# Designing a minibinder against a DUF5615 domain

An arginine stands out on this surface of the DUF5615 domain-containing protein from the Terrabacteria group. It begins a short, largely hydrophobic strand near the C-terminus and closely follows a run of acidic residues. The starting binder is a 90-residue miniprotein. Every structure and binding outcome described here comes from computation, not from measurement.

Target sequence: MTIKFLADENFDHKTLAGLKRREPDLDIVPVQEVGLREVDDPQVLEWAAREERIVVTHDVSTFADFAYERVAAGLPMPGVIEIPESVPRSVVIDELILIAGASEPDDWENRVVYLPLR

Starting binder sequence: MKEYKVDENGKYIFRVLKEKESEKRKAYDMDLLDKNGKVLRNVLLIEPKKPSLKGKFYFLTGKEGQNMPLIFSDPDKSIEEVLKEYLESL

That arginine is the target's R111, and in the starting model the binder's N42 hydrogen bonds to it. The binder's K20, S22, K24 and R25 face the acidic patch formed by target E104, D106 and D107, while its L44, I46 and P48 rest on target R111, D107 and A102. Further along, binder L53, Y58, L60 and Q66 lie against target L98, L117, V113 and Y114. All edits are to the binder, and each mutant is built on the running best and compared with it.

1. K24E+I46F+F72M is predicted to bind much worse than the starting design. The binder's loop residue K24 forms a salt bridge with target E104 and hydrogen bonds to the backbone of target A100 and S103. Glutamate loses these bonds and sets a negative charge beside E104. In the binder's sheet, F46 adds target S103 to the D107 contact that isoleucine makes, and M72 reaches target R118 where phenylalanine has no steady partner. Charge repulsion is a plausible cause, but the three edits cannot be separated.

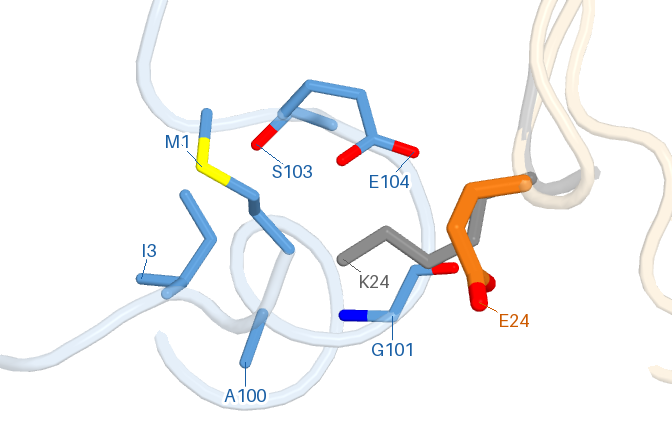
K24E near target A100, S103 and E104, with the old side chain in gray, the new one in orange and target residues in blue. Throughout, dashed lines are the polar contacts of just the one model drawn; the text goes by what most predictions agree on, which may be fewer bonds.

2. With L60R, predicted binding is weaker. Leucine on the binder's fourth strand packs against target V113, whereas arginine only grazes it. The binder shifts, and its K20 loses salt bridges to target D106 and D107, although its R25 gains one to target E104. A long, charged side chain is probably a poor partner for the nonpolar valine.

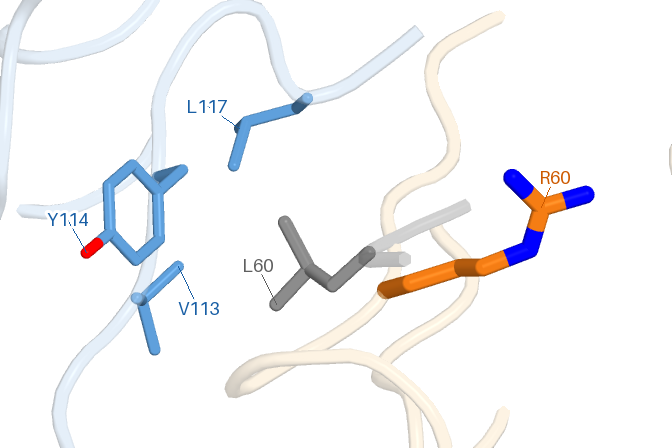
L60R with target V113, Y114 and L117.

3. A27L leaves predicted binding about the same. Alanine on the binder's second strand hardly reaches target D107, and leucine rests against it. Meanwhile binder K20 and R25 each give up a salt bridge to the acidic patch, and binder N42 loses its hydrogen bond to target R111. The gain and losses may cancel, and the starting design remains the running best.

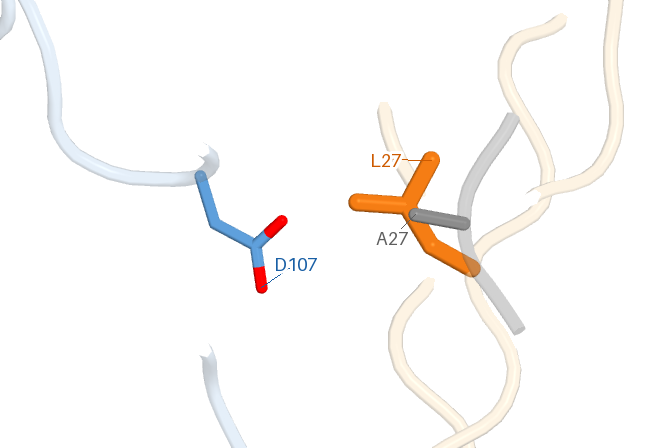
A27L beside target D107.

4. S22K is predicted to diminish binding sharply. Serine on the binder's first strand hydrogen bonds to target E104. Lysine still touches E104 but trades that bond for a salt bridge with target D106, and binder K24 loses its own salt bridge to E104. With three basic binder residues already nearby, a fourth may disturb the arrangement more than it adds to it.

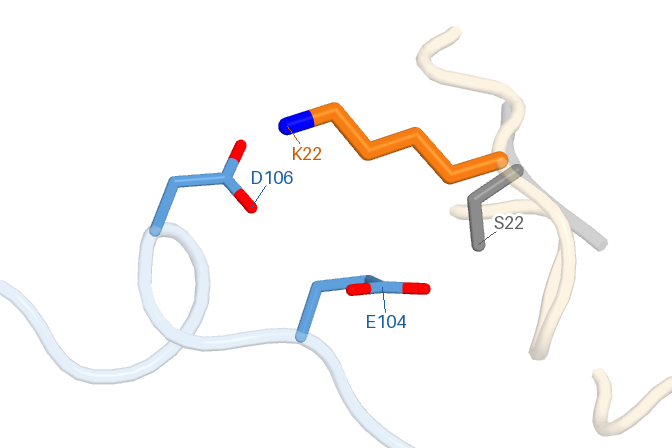
S22K with target E104 and D106.

5. P69D is predicted to bind better and becomes the running best. Proline on the binder's fifth strand has no steady target contact, and aspartate only brushes target R111. The clearer changes are on the fourth strand, where binder F59 and T61 gain backbone-to-backbone hydrogen bonds with target R118 and Y114, and F59 also packs against R118. Removing proline's constraint may let the sheet settle against the target, perhaps helped by a negative charge near R111.

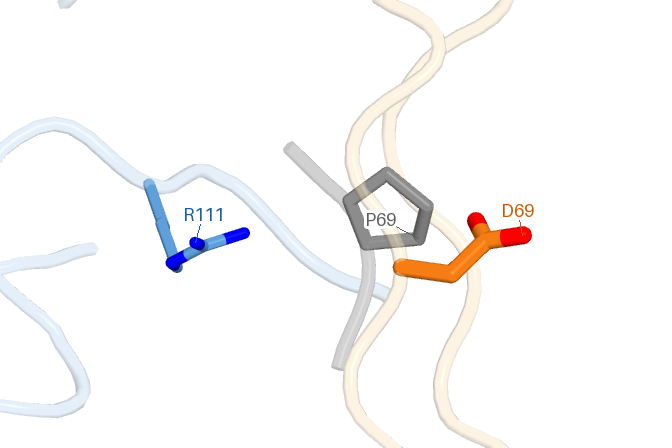
P69D near target R111.

6. Predicted binding is much weaker with K24Y. The lysine's salt bridge to target E104 and its hydrogen bonds to the backbone of target A100 and S103 all disappear, leaving a tyrosine that skims E104 and the target's N-terminus. The binder moves, and its Y58 and F59 lose their contacts with target L117 and R118. This single edit suggests that the spot suits lysine's flexible reach and compact amino group, which an aromatic ring cannot imitate.

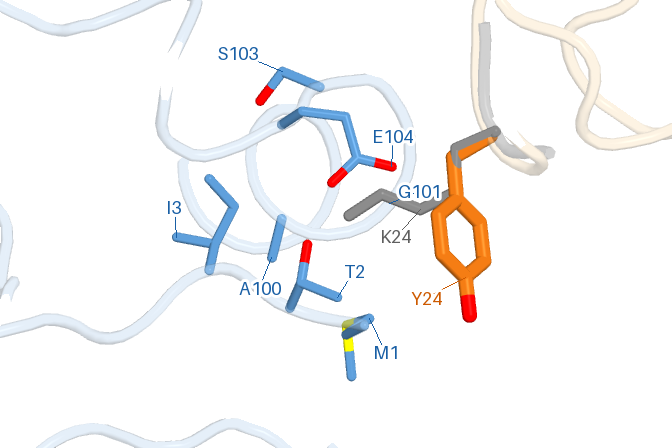
K24Y with target M1, T2, A100, S103 and E104.

7. K24R+D29T+P48E is predicted to bind far worse. In the running best, the binder's K24 bonds to target A100, S103 and E104, its second-strand D29 lies at the edge of target R111, and its third-strand P48 rests on target A102. The mutant cannot be placed reliably on the target, so its contacts are unknown. Keeping a positive charge at position 24 is not enough in this combination, but no single edit can be blamed.

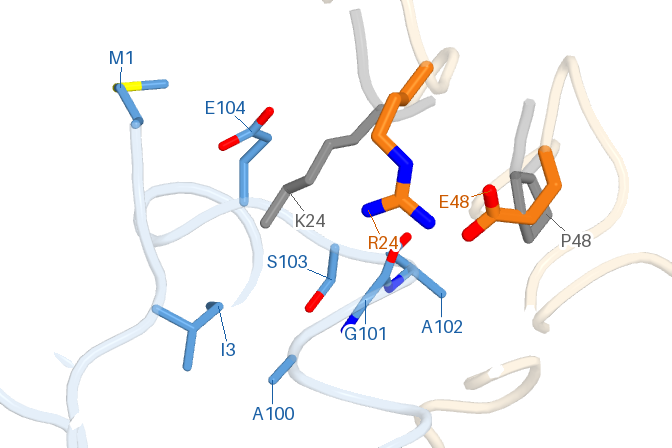
K24R and P48E, laid onto the earlier design's pose, near target A100, A102, S103 and E104.

8. L44N is predicted to diminish binding greatly. Leucine on the binder's third strand lies against target D107, while asparagine finds no lasting partner. The binder repositions, its Y58 picks up target A102, and its K20 loses both salt bridges to target D106 and D107. Even opposite an acidic residue, a nonpolar side chain seems useful, perhaps because it supports the fit that the surrounding salt bridges need.

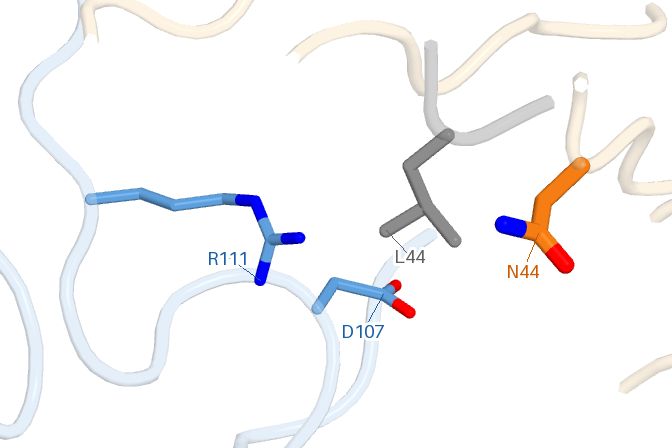
L44N with target D107 and R111.

9. L60R, now made alongside P69D, is again predicted to bind worse. In this background the leucine packs against target W108, V113 and L117, whereas arginine makes only glancing contact with target V113 and Y114. Binder I46, L53 and F72 gain contacts with target A102, G101 and L98, but binder K20 once more loses its salt bridges. The repeat strengthens the inference that this hydrophobic patch disfavors a charged partner.

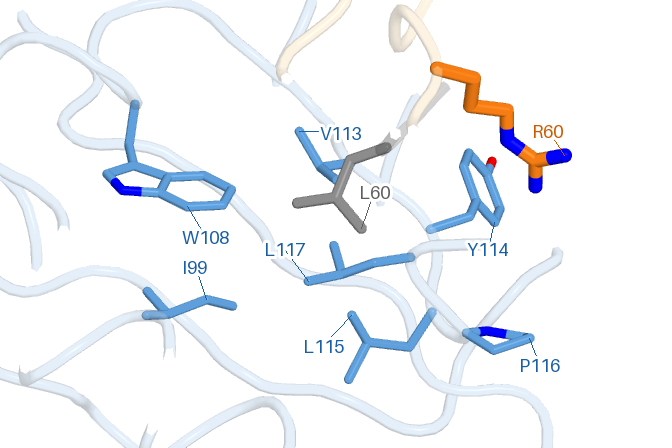
L60R with target W108, V113, Y114 and L117.

10. With A27E, predicted binding is far weaker. Alanine sits just within reach of target D107, and glutamate makes no steady contact at all. The binder shifts, losing the salt bridges from its K20 and the packing of its S22 on target E104. Since leucine is tolerated here, the likelier problem is the negative charge near the acidic patch, not the added size.

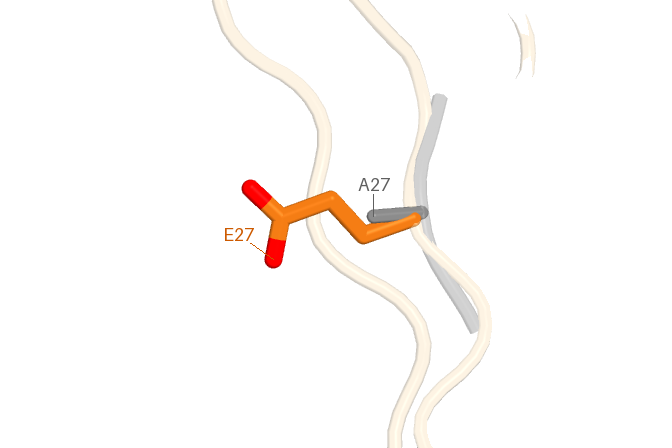
A27E, with the old binder laid onto the new pose and no target residue close enough to be drawn.

11. D29P is predicted to bind worse. Aspartate's light contact with target R111 vanishes, as does the hydrogen bond from binder N42 to that arginine. Proline removes a complementary charge and also fits poorly within most strands, so either effect could be responsible.

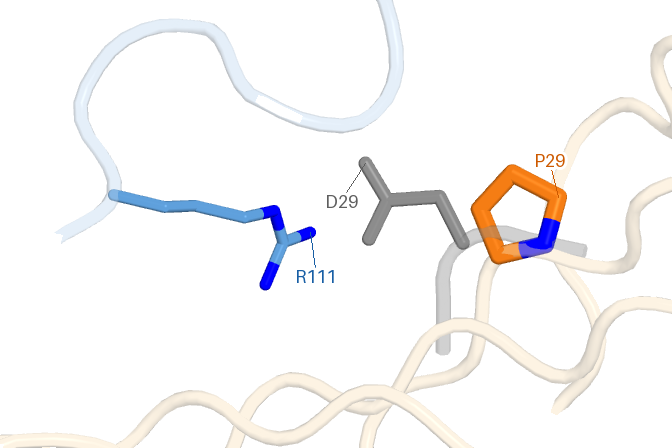
D29P near target R111.

12. I46K is predicted to diminish binding by a wide margin. Like isoleucine, lysine packs against target D107 from the binder's third strand, and it adds a salt bridge. However, the binder moves, and its N42, Y58 and F59 lose interactions with target R111, L117 and R118. The new ion pair may favor a position that suits the rest of the interface poorly.

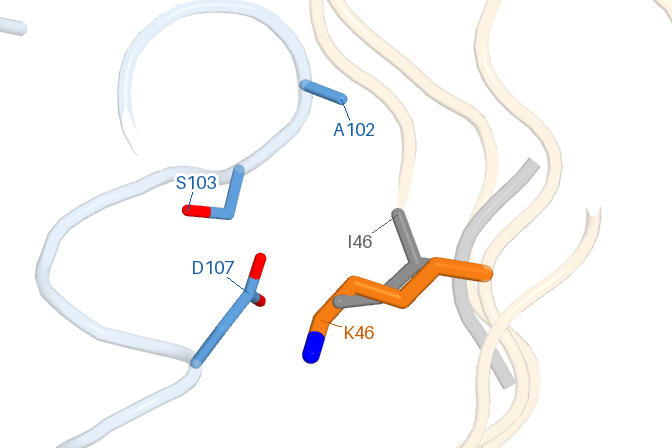
I46K with target A102, S103 and D107.

13. K63I gives weaker predicted binding. This binder loop lysine packs against target A64, Y68 and Y114, forms a salt bridge with target D65 and pairs its backbone with target V112. Isoleucine keeps only a faint contact with Y68, and as the binder shifts, its F59 and L60 let go of target R118 and L117. A short side chain branched near the backbone may lack the reach and flexibility this position needs.

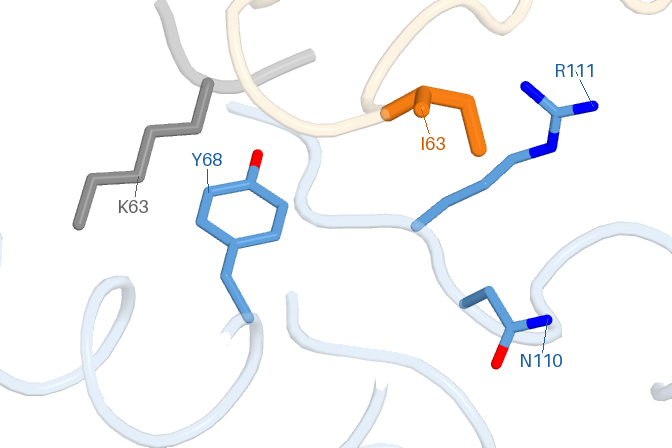
K63I, with the old binder laid onto the new pose, near target Y68, N110 and R111.

14. L60V is predicted to bind worse. Valine keeps target V113 but misses target W108 and L117, both of which leucine reaches, and the neighboring binder T61 loses its backbone bond to target Y114. Together with the arginine results, this suggests that position 60 needs leucine's length as well as its nonpolar character.

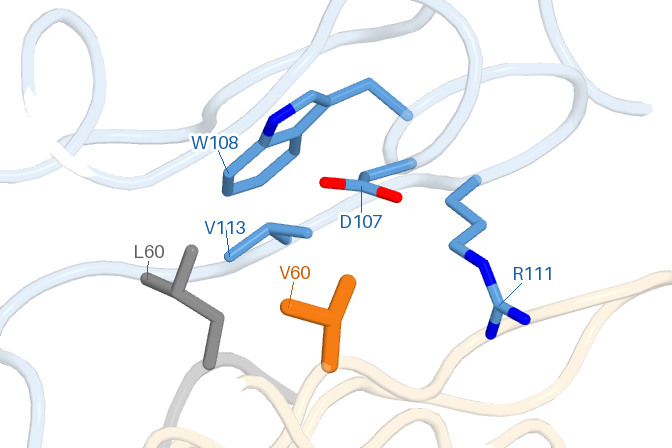
L60V, with the old binder laid onto the new pose, beside target D107, W108, R111 and V113.

15. T61P is predicted to boost binding and joins P69D in the running best. Threonine at the end of the binder's fourth strand pairs its backbone with target Y114, while proline has no steady target contact. The binder settles differently, with its N42 packing on target R111, its L53 on target G101, and its G65 backbone bonding to target Y68. Other contacts go, including the backbone bond from binder F59 to target R118. The contacts alone do not explain the gain, though proline may favor a useful shape for the following loop.

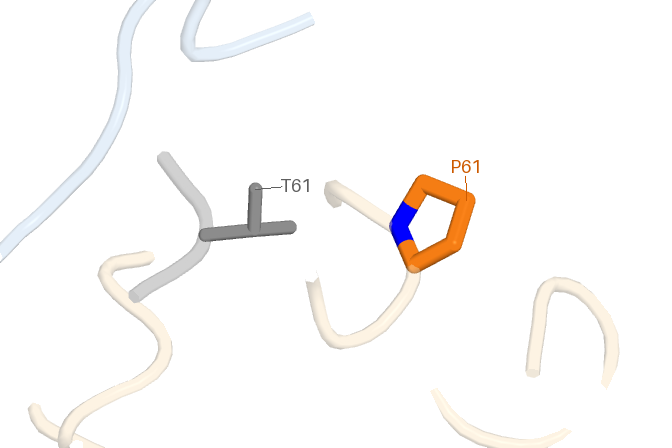
T61P, with the old binder laid onto the new pose and no target residue near enough to be drawn.

16. For R41F+Q66W+M68L, predicted binding is much weaker. Binder position 41, on the third strand, stays clear of the target with either residue. In the binder's loop, Q66 packs against target V113 and Y114 and bonds to the Y114 backbone, whereas tryptophan lies on target Y68 instead. Binder M68 packs against target R111 and V113, but leucine only skims target N110 and R111. The binder shifts, and its G65 and N67 lose backbone bonds to target Y68. A loosened loop is a reasonable reading, though no edit is tested alone.

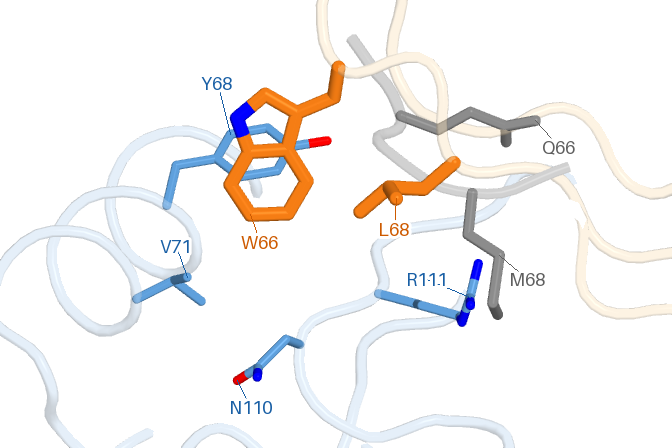
Q66W and M68L, with the old binder laid onto the new pose, near target Y68, V71, N110 and R111.

17. K63M+Q66W+F72E is predicted to bind better, and all three edits enter the running best. Binder K63 by now packs only against target Y114. Methionine instead nestles among target Y68, V71, N110, R111 and V112, and its backbone bonds to Y68. W66 replaces glutamine's packing with a backbone-to-backbone bond to Y114, while E72 gives up phenylalanine's contacts with target L98, A102 and L117. In the shifted complex, binder K20 regains target D106, and binder K24 loses its salt bridge to target E104. Methionine's flexible, unbranched chain could explain why it fits where isoleucine does not, but the credit belongs to the combination. Q66W also occurs in the previous mutant, so it is no guarantee of a gain.

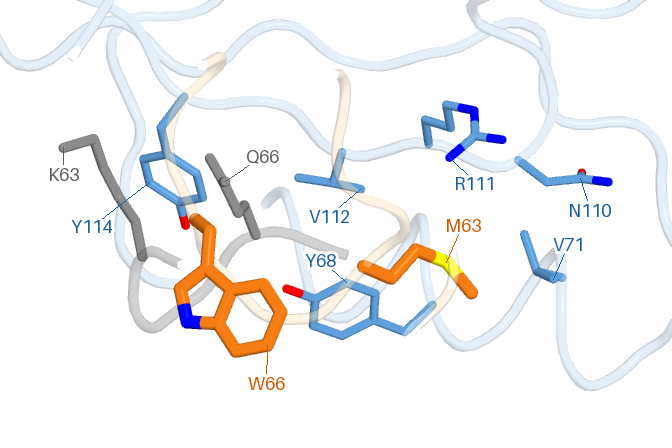
K63M and Q66W, with the old binder laid onto the new pose, among target Y68, V71, N110, R111, V112 and Y114.

18. I46S is predicted to bind about as well as the running best and is not kept. Isoleucine's packing on target D107 dwindles to light contact with D107 and A102. Binder K24 gains target A102, while binder L60 and M63 lose target V113 and R111, respectively. In this background the isoleucine appears dispensable, which suggests that the earlier trouble with lysine comes from its charge or length.

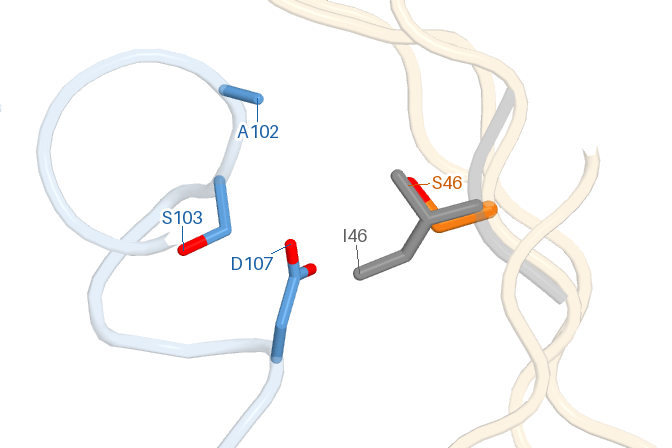
I46S with target A102, S103 and D107.

The best design overall is mutant 17, which carries T61P+K63M+Q66W+P69D+F72E. It is predicted to bind far better than the start, and its interface is modelled with confidence.

Final binder sequence: MKEYKVDENGKYIFRVLKEKESEKRKAYDMDLLDKNGKVLRNVLLIEPKKPSLKGKFYFLPGMEGWNMDLIESDPDKSIEEVLKEYLESL

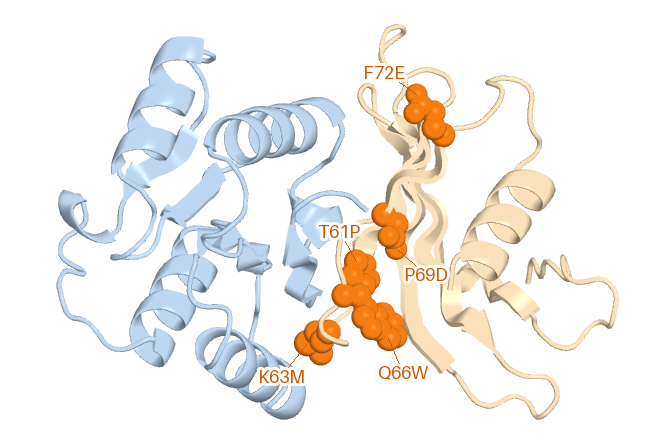
The final complex, with the target in pale blue, the binder in pale orange and the side chains that differ from the start as orange spheres.

The predictions favor a binder that holds both the acidic patch and the C-terminal strand. At the patch, they favor binder K20 and R25 pairing with target D106 and D107, a small hydrogen-bonding serine at 22 for target E104, and lysine at 24 for the backbone of target A100 and S103. Nonpolar L44 rests on target D107, while binder D29 and N42 provide an acid and an amide for target R111.

Along the strand, the predictions favor nonpolar packing combined with backbone hydrogen bonds. Binder L60 covers target W108 and V113, and binder Y58 covers target L98 and L117. Flexible methionines at binder 63 and 68 lie against target Y68 and V71, and target I99, L115 and L117, respectively, though neither is tested by adding it alone. The backbones of binder G62, W66, M68 and L70 pair with target V112, Y114 and R118. Proline at 61 and aspartate at 69 each improve predicted binding, probably through the shape of this segment.

The predictions disfavor an acid at binder position 27, extra lysines at 22 or 46, tyrosine at 24, proline at 29, asparagine at 44, arginine or valine at 60, and isoleucine at 63. Leucine at 27 and serine at 46 are tolerated without predicted benefit. On this target, a new salt bridge is not enough to improve predicted binding when it displaces the contacts around it.